Nanobody design against a DUF4376 domain-containing protein

Target sequence: MKQYFKIENGQKVFAGRRIVIGDMQVINPTHEQYLEAGYEEYVSPDPTPEELLERAISSKIARINSHDTSDAVNSFMLGGKSVWLSKADRVGLINSVNIEKQAGKEETTLWFDGIKYTLPVSEALLRLNELELYALKCYNVTQQHIAAVKALQTVEEVKEYDHTTGYPERLVFYI

Starting nanobody, numbered sequentially along the chain: QVQLQESGGGLVQPGGSLRLSCAASGTNVKNNNMGWYRQAPGKERELVASILTPVIIGYAESVEGRFTISRDNVKNTLYLQMNSLKPEDTAMYYCRDITTNSWGQGTQVTVSS

This is the structural model for those sequences.
């Protein structure tokens, strides 16, 4: 959508889709009608090198965050099967199993991908805590990549940055 | 080399029972993660039940309460007791040593009236 403006009191004043030409209101004016009313076409400037860099950095950060939540980073193996748990699920399970422990229960039930696992409370807490430490390492790598990308000074450096490195190996439970 | 041999499949009426056996050699069912899987026609192979070392027992929702996985460490044999069988349980059943990623040949279970 092209934009049109006048200079009034040293300021650009942008026209809407309704303008006045003589005694008439004109709705959805043509280019020529805007000019007849004394408006000029606004031509936006090309992006500056700084704007292009900001766009590249923002795009790379989006890729970093997508990778952080992908199966390559935030999944684990359980008995030969890949499993993925959100942070909310991991925190909720740890809290619930701790409550079961305080209530004197010796075993707990956990569900992953339609499988009901029954195991000692101590084993469940051990593995859930290992998973949280792994997730913390992944989080720290992701933050390091974000910081490194924000410090780059050219679009080429941003495009060449490999945000997939440095992540810990996925945890493997019970092979 | 790990070898797993299933037996105990067959034809049974709905509501019936079967016990599958998996005789293992070249591995130790006591020390390894073991599981039963099944594959129905036109479907992907799915986990039915597992024993994960140390003492984690898992069951698919569709068989929970009806199937029981167990092992006899002296006979080096894994079992699947299947009760209250349904037509939906019809499948080829496979024993797997998950630790070594070894599979048996399978035994057919058919549940029909």
């Amino acid at each position: 959508m092209k934009q049109y403006f006048k200079i009034e009191n040293g300021q650009k004043v942008f026209a809407g889709r309704r303008i006045v030409i003589g005694d008439m209101q004109v709705i959805n004016p043509t280019h020529e009608q805007y000019l007849e009313a004394g408006y000029e076409e606004y031509v936006s400037p090309d992006p500056t090198p700084e704007e292009l860099l900001e766009r590249a950095i923002s795009s790379k950060i989006a890729r970093i965050n997508s990778h952080d939540t992908s199966d390559a980073v935030n999944s684990f193996m359980l008995g030969g099967k890949s499993v993925w748990l959100s942070k909310a699920d991991r925190v909720g399970l740890i809290n619930s199993v701790n409550i079961e422990k305080q209530a004197g229960k010796e075993e707990t039930t956990l569900w992953f991908d339609g499988i009901k696992y029954t195991l000692p409370v101590s084993e469940a807490l051990l593995r859930l805590n290992e998973l949280e430490l792994y997730a913390l390492k992944c989080y720290n790598v992701t933050q390091q990549h974000i910081a490194a990308v924000k410090a780059l000074q050219t679009v080429e450096e941003v495009k060449e940055y490999d945000h997939t490195t440095g992540y810990p190996e996925r945890l493997v439970f019970y092979i | 080399q790990v070898q797993l041999q299933e037996s105990g499949g067959g034809l049974v009426q709905p509501g019936g029972s079967l016990r599958l056996s998996c005789a293992a050699s070249g591995t130790n069912v006591k020390n390894n993660n073991m599981g039963w899987y099944r594959q129905a026609p036109g479907k992907e192979r799915e986990l039915v039940a597992s024993i994960l070392t140390p003492v984690i027992i898992g069951y698919a929702e569709s068989v929970e309460g009806r199937f029981t996985i167990s092992r006899d460490n002296v006979k080096n044999t894994l079992y699947l007791q299947m009760n209250s069988l349904k037509p939906e349980d019809t499948a080829m059943y496979y024993c797997r040593d998950i630790t070594t990623n070894s599979w048996g040949q399978g035994t057919q279970v058919t549940v029909s009236s």

Every structure here is a model, and every effect on binding comes from computation rather than experiment.

Round 1. Binding after I56V and I98F is predicted to be stronger. In the binder's CDR2, V56 keeps the contacts that isoleucine makes with target Y117, L119 and Y174, despite being one carbon smaller. In CDR3, F98 takes over the contact with target G79. Glycine leaves its backbone exposed, which may suit a flat ring, but the partners are unchanged and neither mutation can be credited alone. Both are carried forward, making this variant the working design.

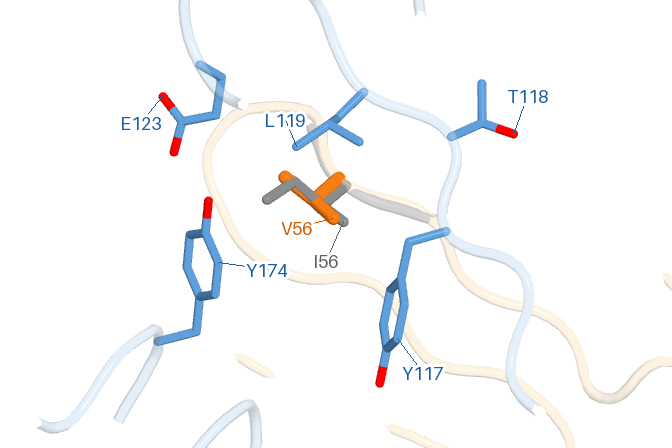
I56V near target Y117, L119 and Y174, with the old side chain gray, the new one orange and target residues blue. Dashes in these pictures mark polar contacts in a single prediction; the text goes by what most predictions agree on, which may be fewer bonds.

Round 2. The pair G58S and F98W likely disfavors complex formation, by a wide margin. In the working design, binder G58 only grazes the target strand at I115, K116 and Y117, while F98 rests on target G79. The variant cannot be placed reliably on the target, so its contacts are unknown. Both mutations add bulk, and either could cause crowding. Neither is kept.

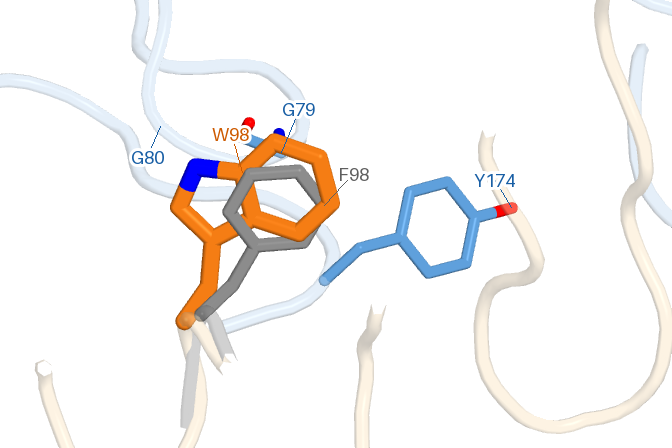
F98W overlaid on the earlier design's pose, near target G79, G80 and Y174.

Round 3. With N33D, the modelled interface is likely far poorer than that of the working design. N33, in the binder's CDR1, lies against target Y174 and hydrogen bonds to its backbone. Aspartate is almost the same shape, yet no dependable binding arrangement emerges. It lacks asparagine's hydrogen bond donor and brings a negative charge close to the target's C-terminus, either of which could explain the loss. N33 stays.

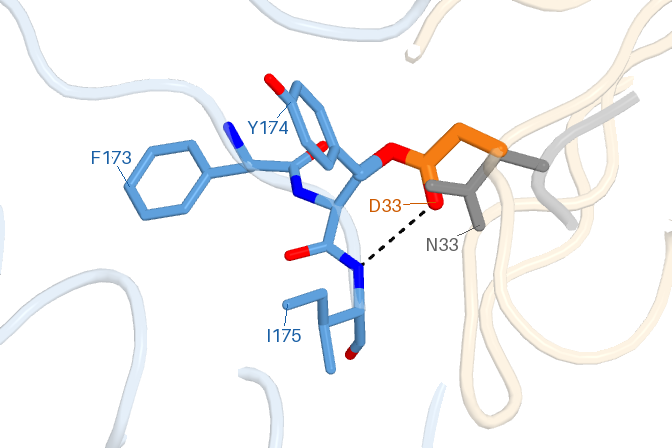
N33D beside target F173, Y174 and I175.

Round 4. For the V55S and V56L variant, predicted affinity falls steeply relative to the working design. Binder V55 normally covers target P120, and V56 sits among target Y117, L119 and Y174. The model finds no convincing position for the variant. Serine offers less nonpolar surface, and leucine branches farther from the backbone than valine or isoleucine, so either change might spoil the fit. Both are discarded.

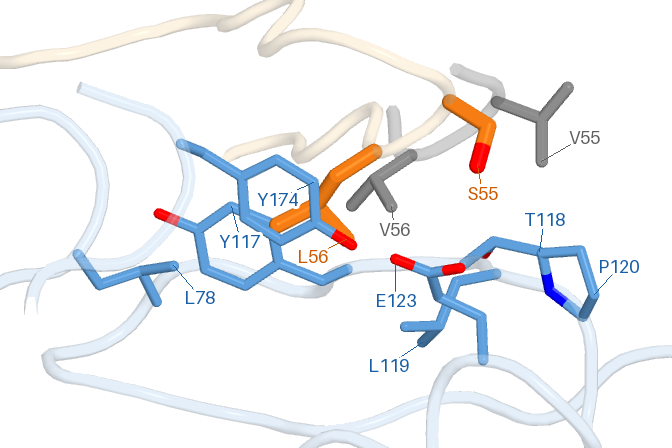
V55S and V56L near target Y117, L119, P120 and Y174.

Round 5. L52F and T53K, both in CDR2, may make the binder more potent at binding the target, according to the prediction. F52 meets the same target residues as leucine, G79, Y117 and Y174, and its ring plausibly suits the two tyrosines. K53 only brushes target E123 and Y174, where threonine brushes Y174 alone, and binder P54 picks up a contact with E123. Lysine's charge could complement that glutamate, although no salt bridge appears. The gain belongs to the pair, and both join the working design.

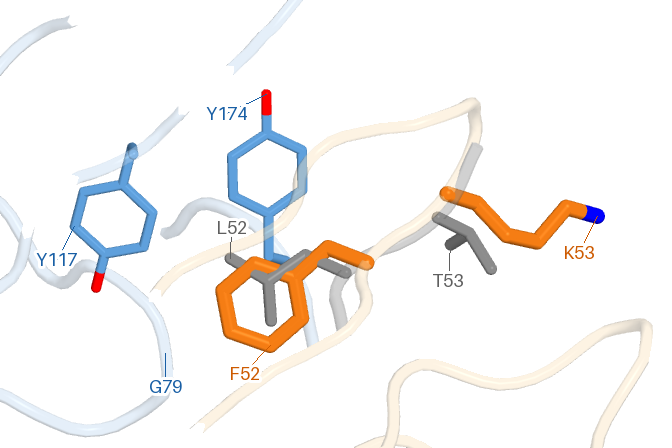
L52F and T53K, with target G79, Y117 and Y174.

Round 6. Binding after N33G and G58K is expected to be much weaker. Binder N33 still leans on target Y174, with its hydrogen bond now going to the backbone of I175. Glycine removes the side chain responsible for both interactions, while lysine puts a long chain where binder G58 skims the target strand. With no trustworthy model of the complex, the two effects cannot be separated. The working design is unchanged.

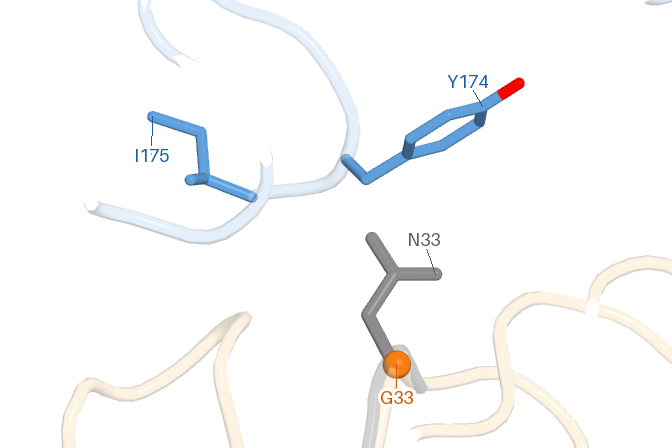
N33G overlaid on the earlier design's pose, beside target Y174 and I175.

Round 7. F52M likely disfavors complex formation. Binder M52 still reaches target Y117 and Y174 but loses the contact with G79. Methionine is hydrophobic too, so this single change suggests that shape matters: a flexible chain seems to fill the space less well than a broad, rigid ring. F52 is retained.

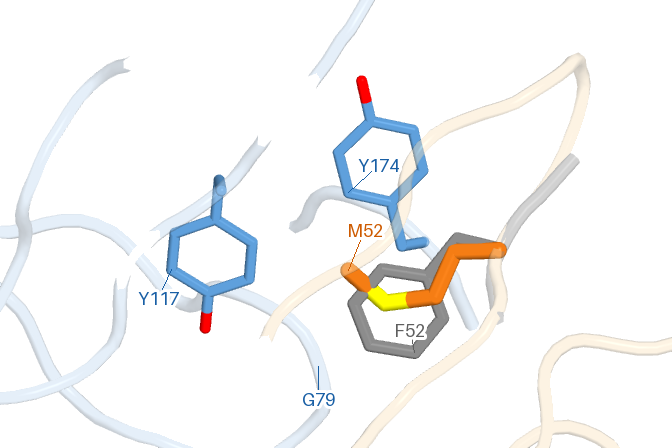
F52M among target G79, Y117 and Y174.

Round 8. With N33M and F52Y, the computed interface is likely far worse than the working design's. Methionine cannot reproduce the hydrogen bond from binder N33 to the target I175 backbone. Tyrosine adds a hydroxyl to the ring that sits among target G79, Y117 and Y174. The variant's placement is too uncertain to read, and because the change at 33 might account for the whole loss, we learn little about tyrosine at 52. Both are dropped.

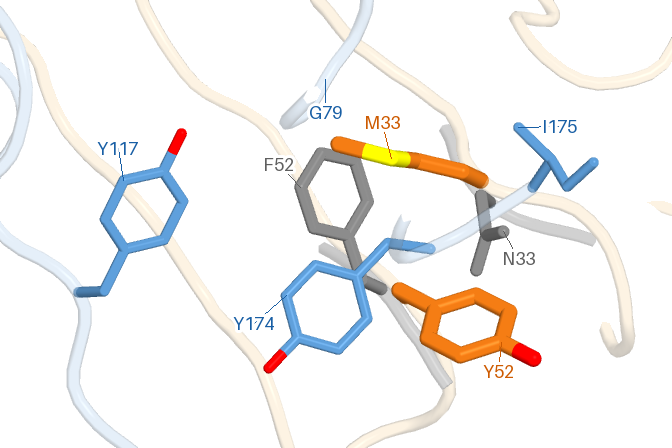
N33M and F52Y near target G79, Y117, Y174 and I175.

Round 9. For the V55R variant, predicted affinity rises above that of the working design. This CDR2 arginine preserves valine's contact with target P120 and adds a salt bridge to target E107. Its nonpolar stem can lie along the proline while its charged tip reaches the glutamate. That added interaction probably explains the gain, which comes even though binder F52 loses contact with target Y117. R55 enters the working design.

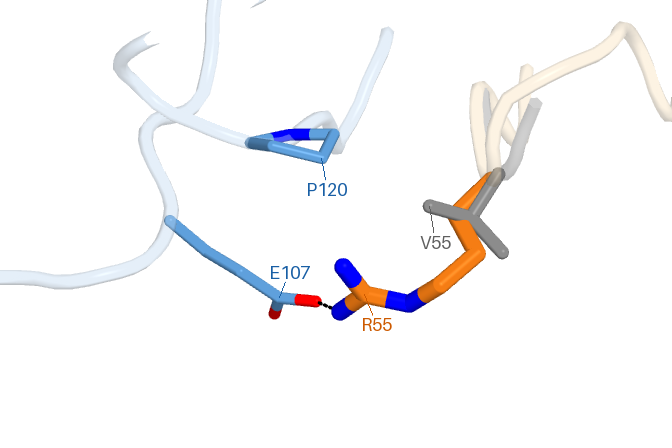
V55R with target E107 and P120.

Round 10. N33D together with F52L may leave the binder far less potent at binding the target, as modelled. Binder D33 loses the hydrogen bond to target I175 and makes only glancing contact with F173 and Y174. L52 keeps target Y174 but gives up G79, and binder R55 comes away from target P120. N33D is strongly unfavorable alone in round 3, so leucine's share is uncertain. Neither mutation is adopted.

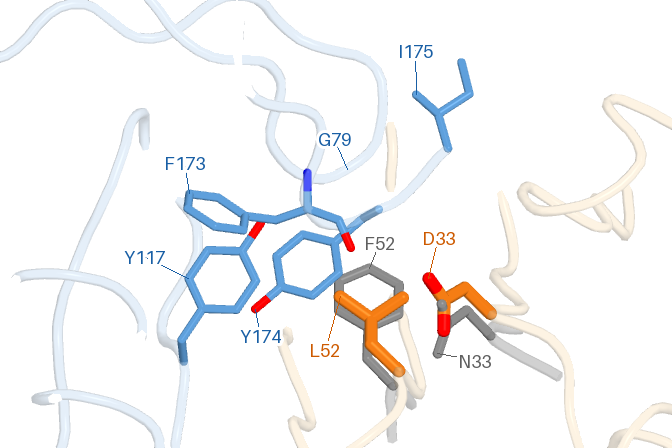
N33D and F52L near target G79, Y117, F173, Y174 and I175.

Round 11. Binding after F52E is predicted to be much weaker. Binder E52 forms a salt bridge with target R127 and still touches Y174, but the G79 contact disappears, and binder V56 loses its own contact with Y174. A new salt bridge is therefore no guarantee of improvement. At 55 the charge is added with the local packing intact, whereas here it replaces a ring in a largely nonpolar setting and probably costs more than it returns. F52 remains.

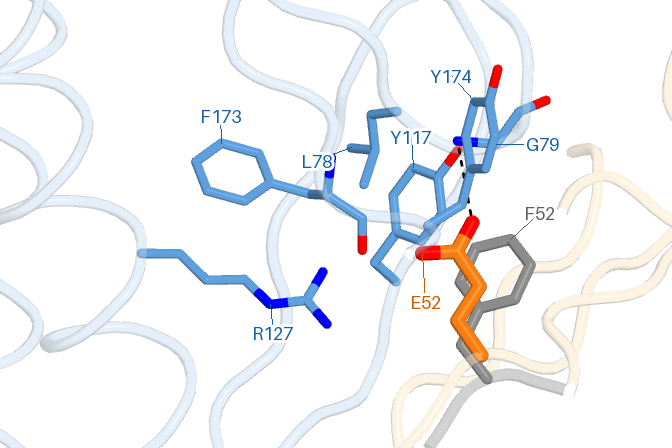
F52E with target G79, Y117, R127 and Y174.

Round 12. P54I likely works strongly against complex formation. In CDR2, isoleucine keeps proline's contact with target E123 and adds Y174, and binder F98 gains target I175. However, binder F52 loses target G79 and binder R55 loses target P120. This exchange does not by itself explain so large a drop. Proline restricts the backbone, so it may hold the loop in a shape that positions its neighbors. P54 is kept.

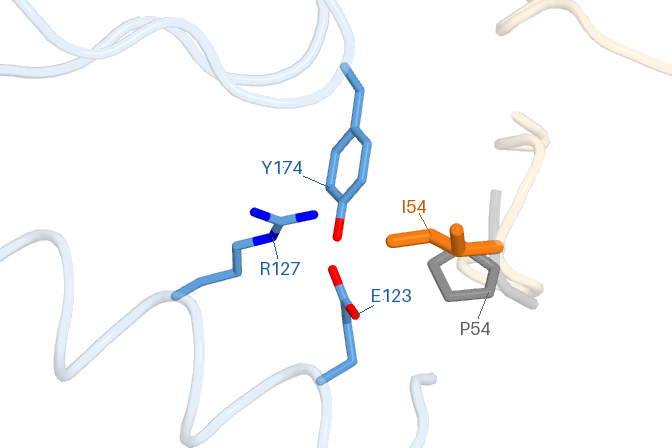
P54I near target E123, R127 and Y174.

Round 13. With Y59P, the predicted interface is likely much poorer than the working design's. Binder Y59, in CDR2, forms a backbone-to-backbone hydrogen bond with target K116, and nearby binder I57 does the same with T118, much as paired strands do. Proline has no backbone NH and fits poorly in a regular strand. It probably disrupts this pairing, although the variant yields no reliable complex to inspect. The mutation is set aside.

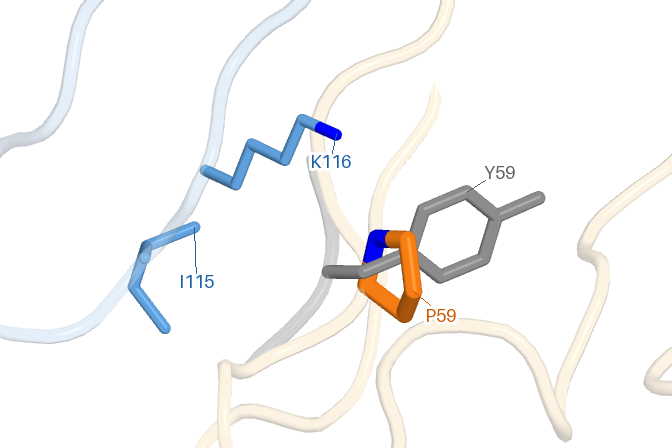
Y59P overlaid on the earlier design's pose, beside target I115 and K116.

Round 14. For the F98H and T99L variant, expected affinity falls relative to the working design. In CDR3, F98 rests on target G79 and T99 on target I175. H98 leaves G79 and just grazes I175, while L99 finds no stable partner. Elsewhere, binder N33 loses its packing against target Y174, and framework E64 gains a contact with target W111. The loosened hold around the target's C-terminus may explain the decline, but neither mutation is tested alone. Both are reverted.

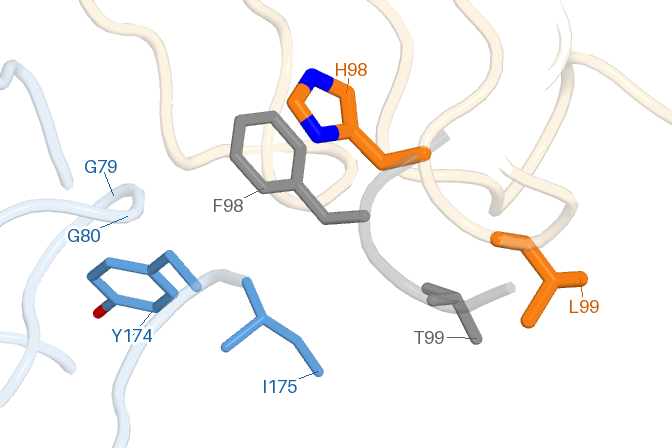
F98H and T99L near target G79, G80, Y174 and I175.

Round 15. N33Y and V56G may make the binder much less potent at binding the target, on the computed evidence. Tyrosine replaces the small amide of binder N33, which bonds to target I175, with a bulky ring. Glycine removes the side chain of binder V56, which by now nestles against target L119, E123 and Y174. Crowding at one site and a gap at the other are both plausible, but the modelled placement is too doubtful to tell. Neither is carried forward.

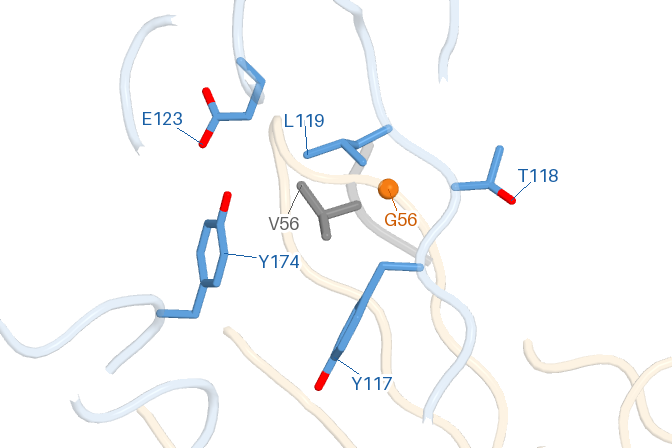
V56G overlaid on the earlier design's pose, near target Y117, L119, E123 and Y174.

Round 16. Binding after G58I is expected to be far weaker, and no credible arrangement on the target is found. Binder G58 has only slight contact with target I115, K116 and Y117, but it lies between the two backbone-bonded residues, I57 and Y59. A side chain here may push the strands apart or distort the binder itself. This also fits the losses with serine and lysine, although those come with second mutations. G58 is retained.

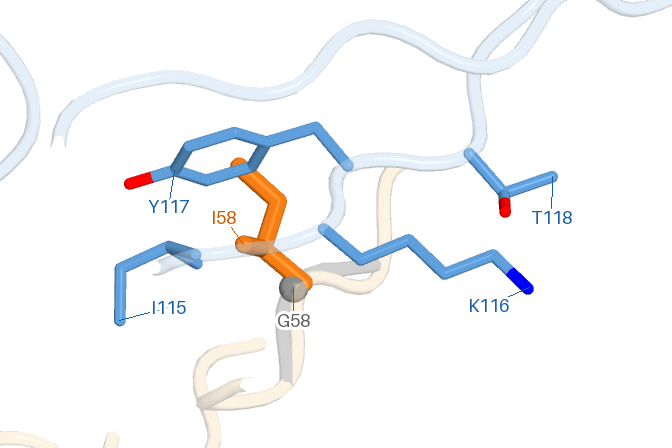
G58I overlaid on the earlier design's pose, along target I115, K116, Y117 and T118.

The best design overall is the one from round 9, carrying L52F, T53K, V55R, I56V and I98F. It is predicted to bind far better than the starting nanobody, with moderate confidence in the modelled interface.

Final sequence: QVQLQESGGGLVQPGGSLRLSCAASGTNVKNNNMGWYRQAPGKERELVASIFKPRVIGYAESVEGRFTISRDNVKNTLYLQMNSLKPEDTAMYYCRDFTTNSWGQGTQVTVSS

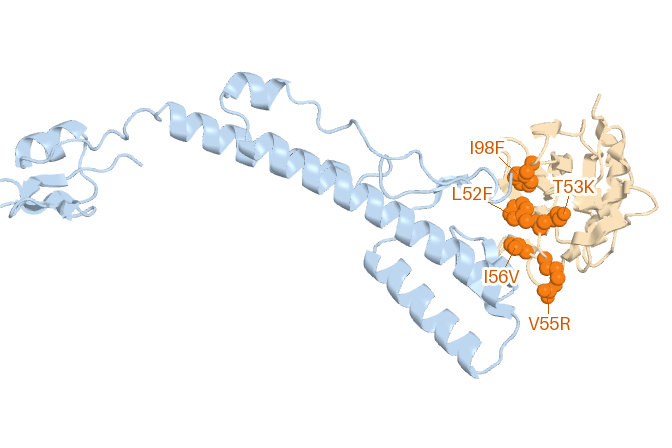
The whole final complex, with the target pale blue, the binder pale orange and side chains that differ from the start as orange spheres.

The predictions favor a binder that pairs its backbone with the target's strand. Binder I57 and Y59 bond to target T118 and K116, and framework E61 bonds to G114. Glycine is preferred at 58, and proline is to be avoided at 59. Alongside, binder L47 covers target I115, E61 lies against W111, and E64 forms a salt bridge with K116, though none of these three is varied.

Around target G79, Y174 and I175, the models favor asparagine at binder 33 for its backbone hydrogen bond, and phenylalanine at 52 over methionine or glutamate. Every variant that replaces N33 does far worse, though only aspartate is tried alone. K53, a compact V56, F98 and T99 also belong to the favored design, with evidence only from paired mutations. Proline is preferred to isoleucine at 54, and arginine at 55 spans target P120 and E107. The changes to avoid are those that crowd the paired strands, remove the amide at 33, or trade aromatic packing at 52 for a charge.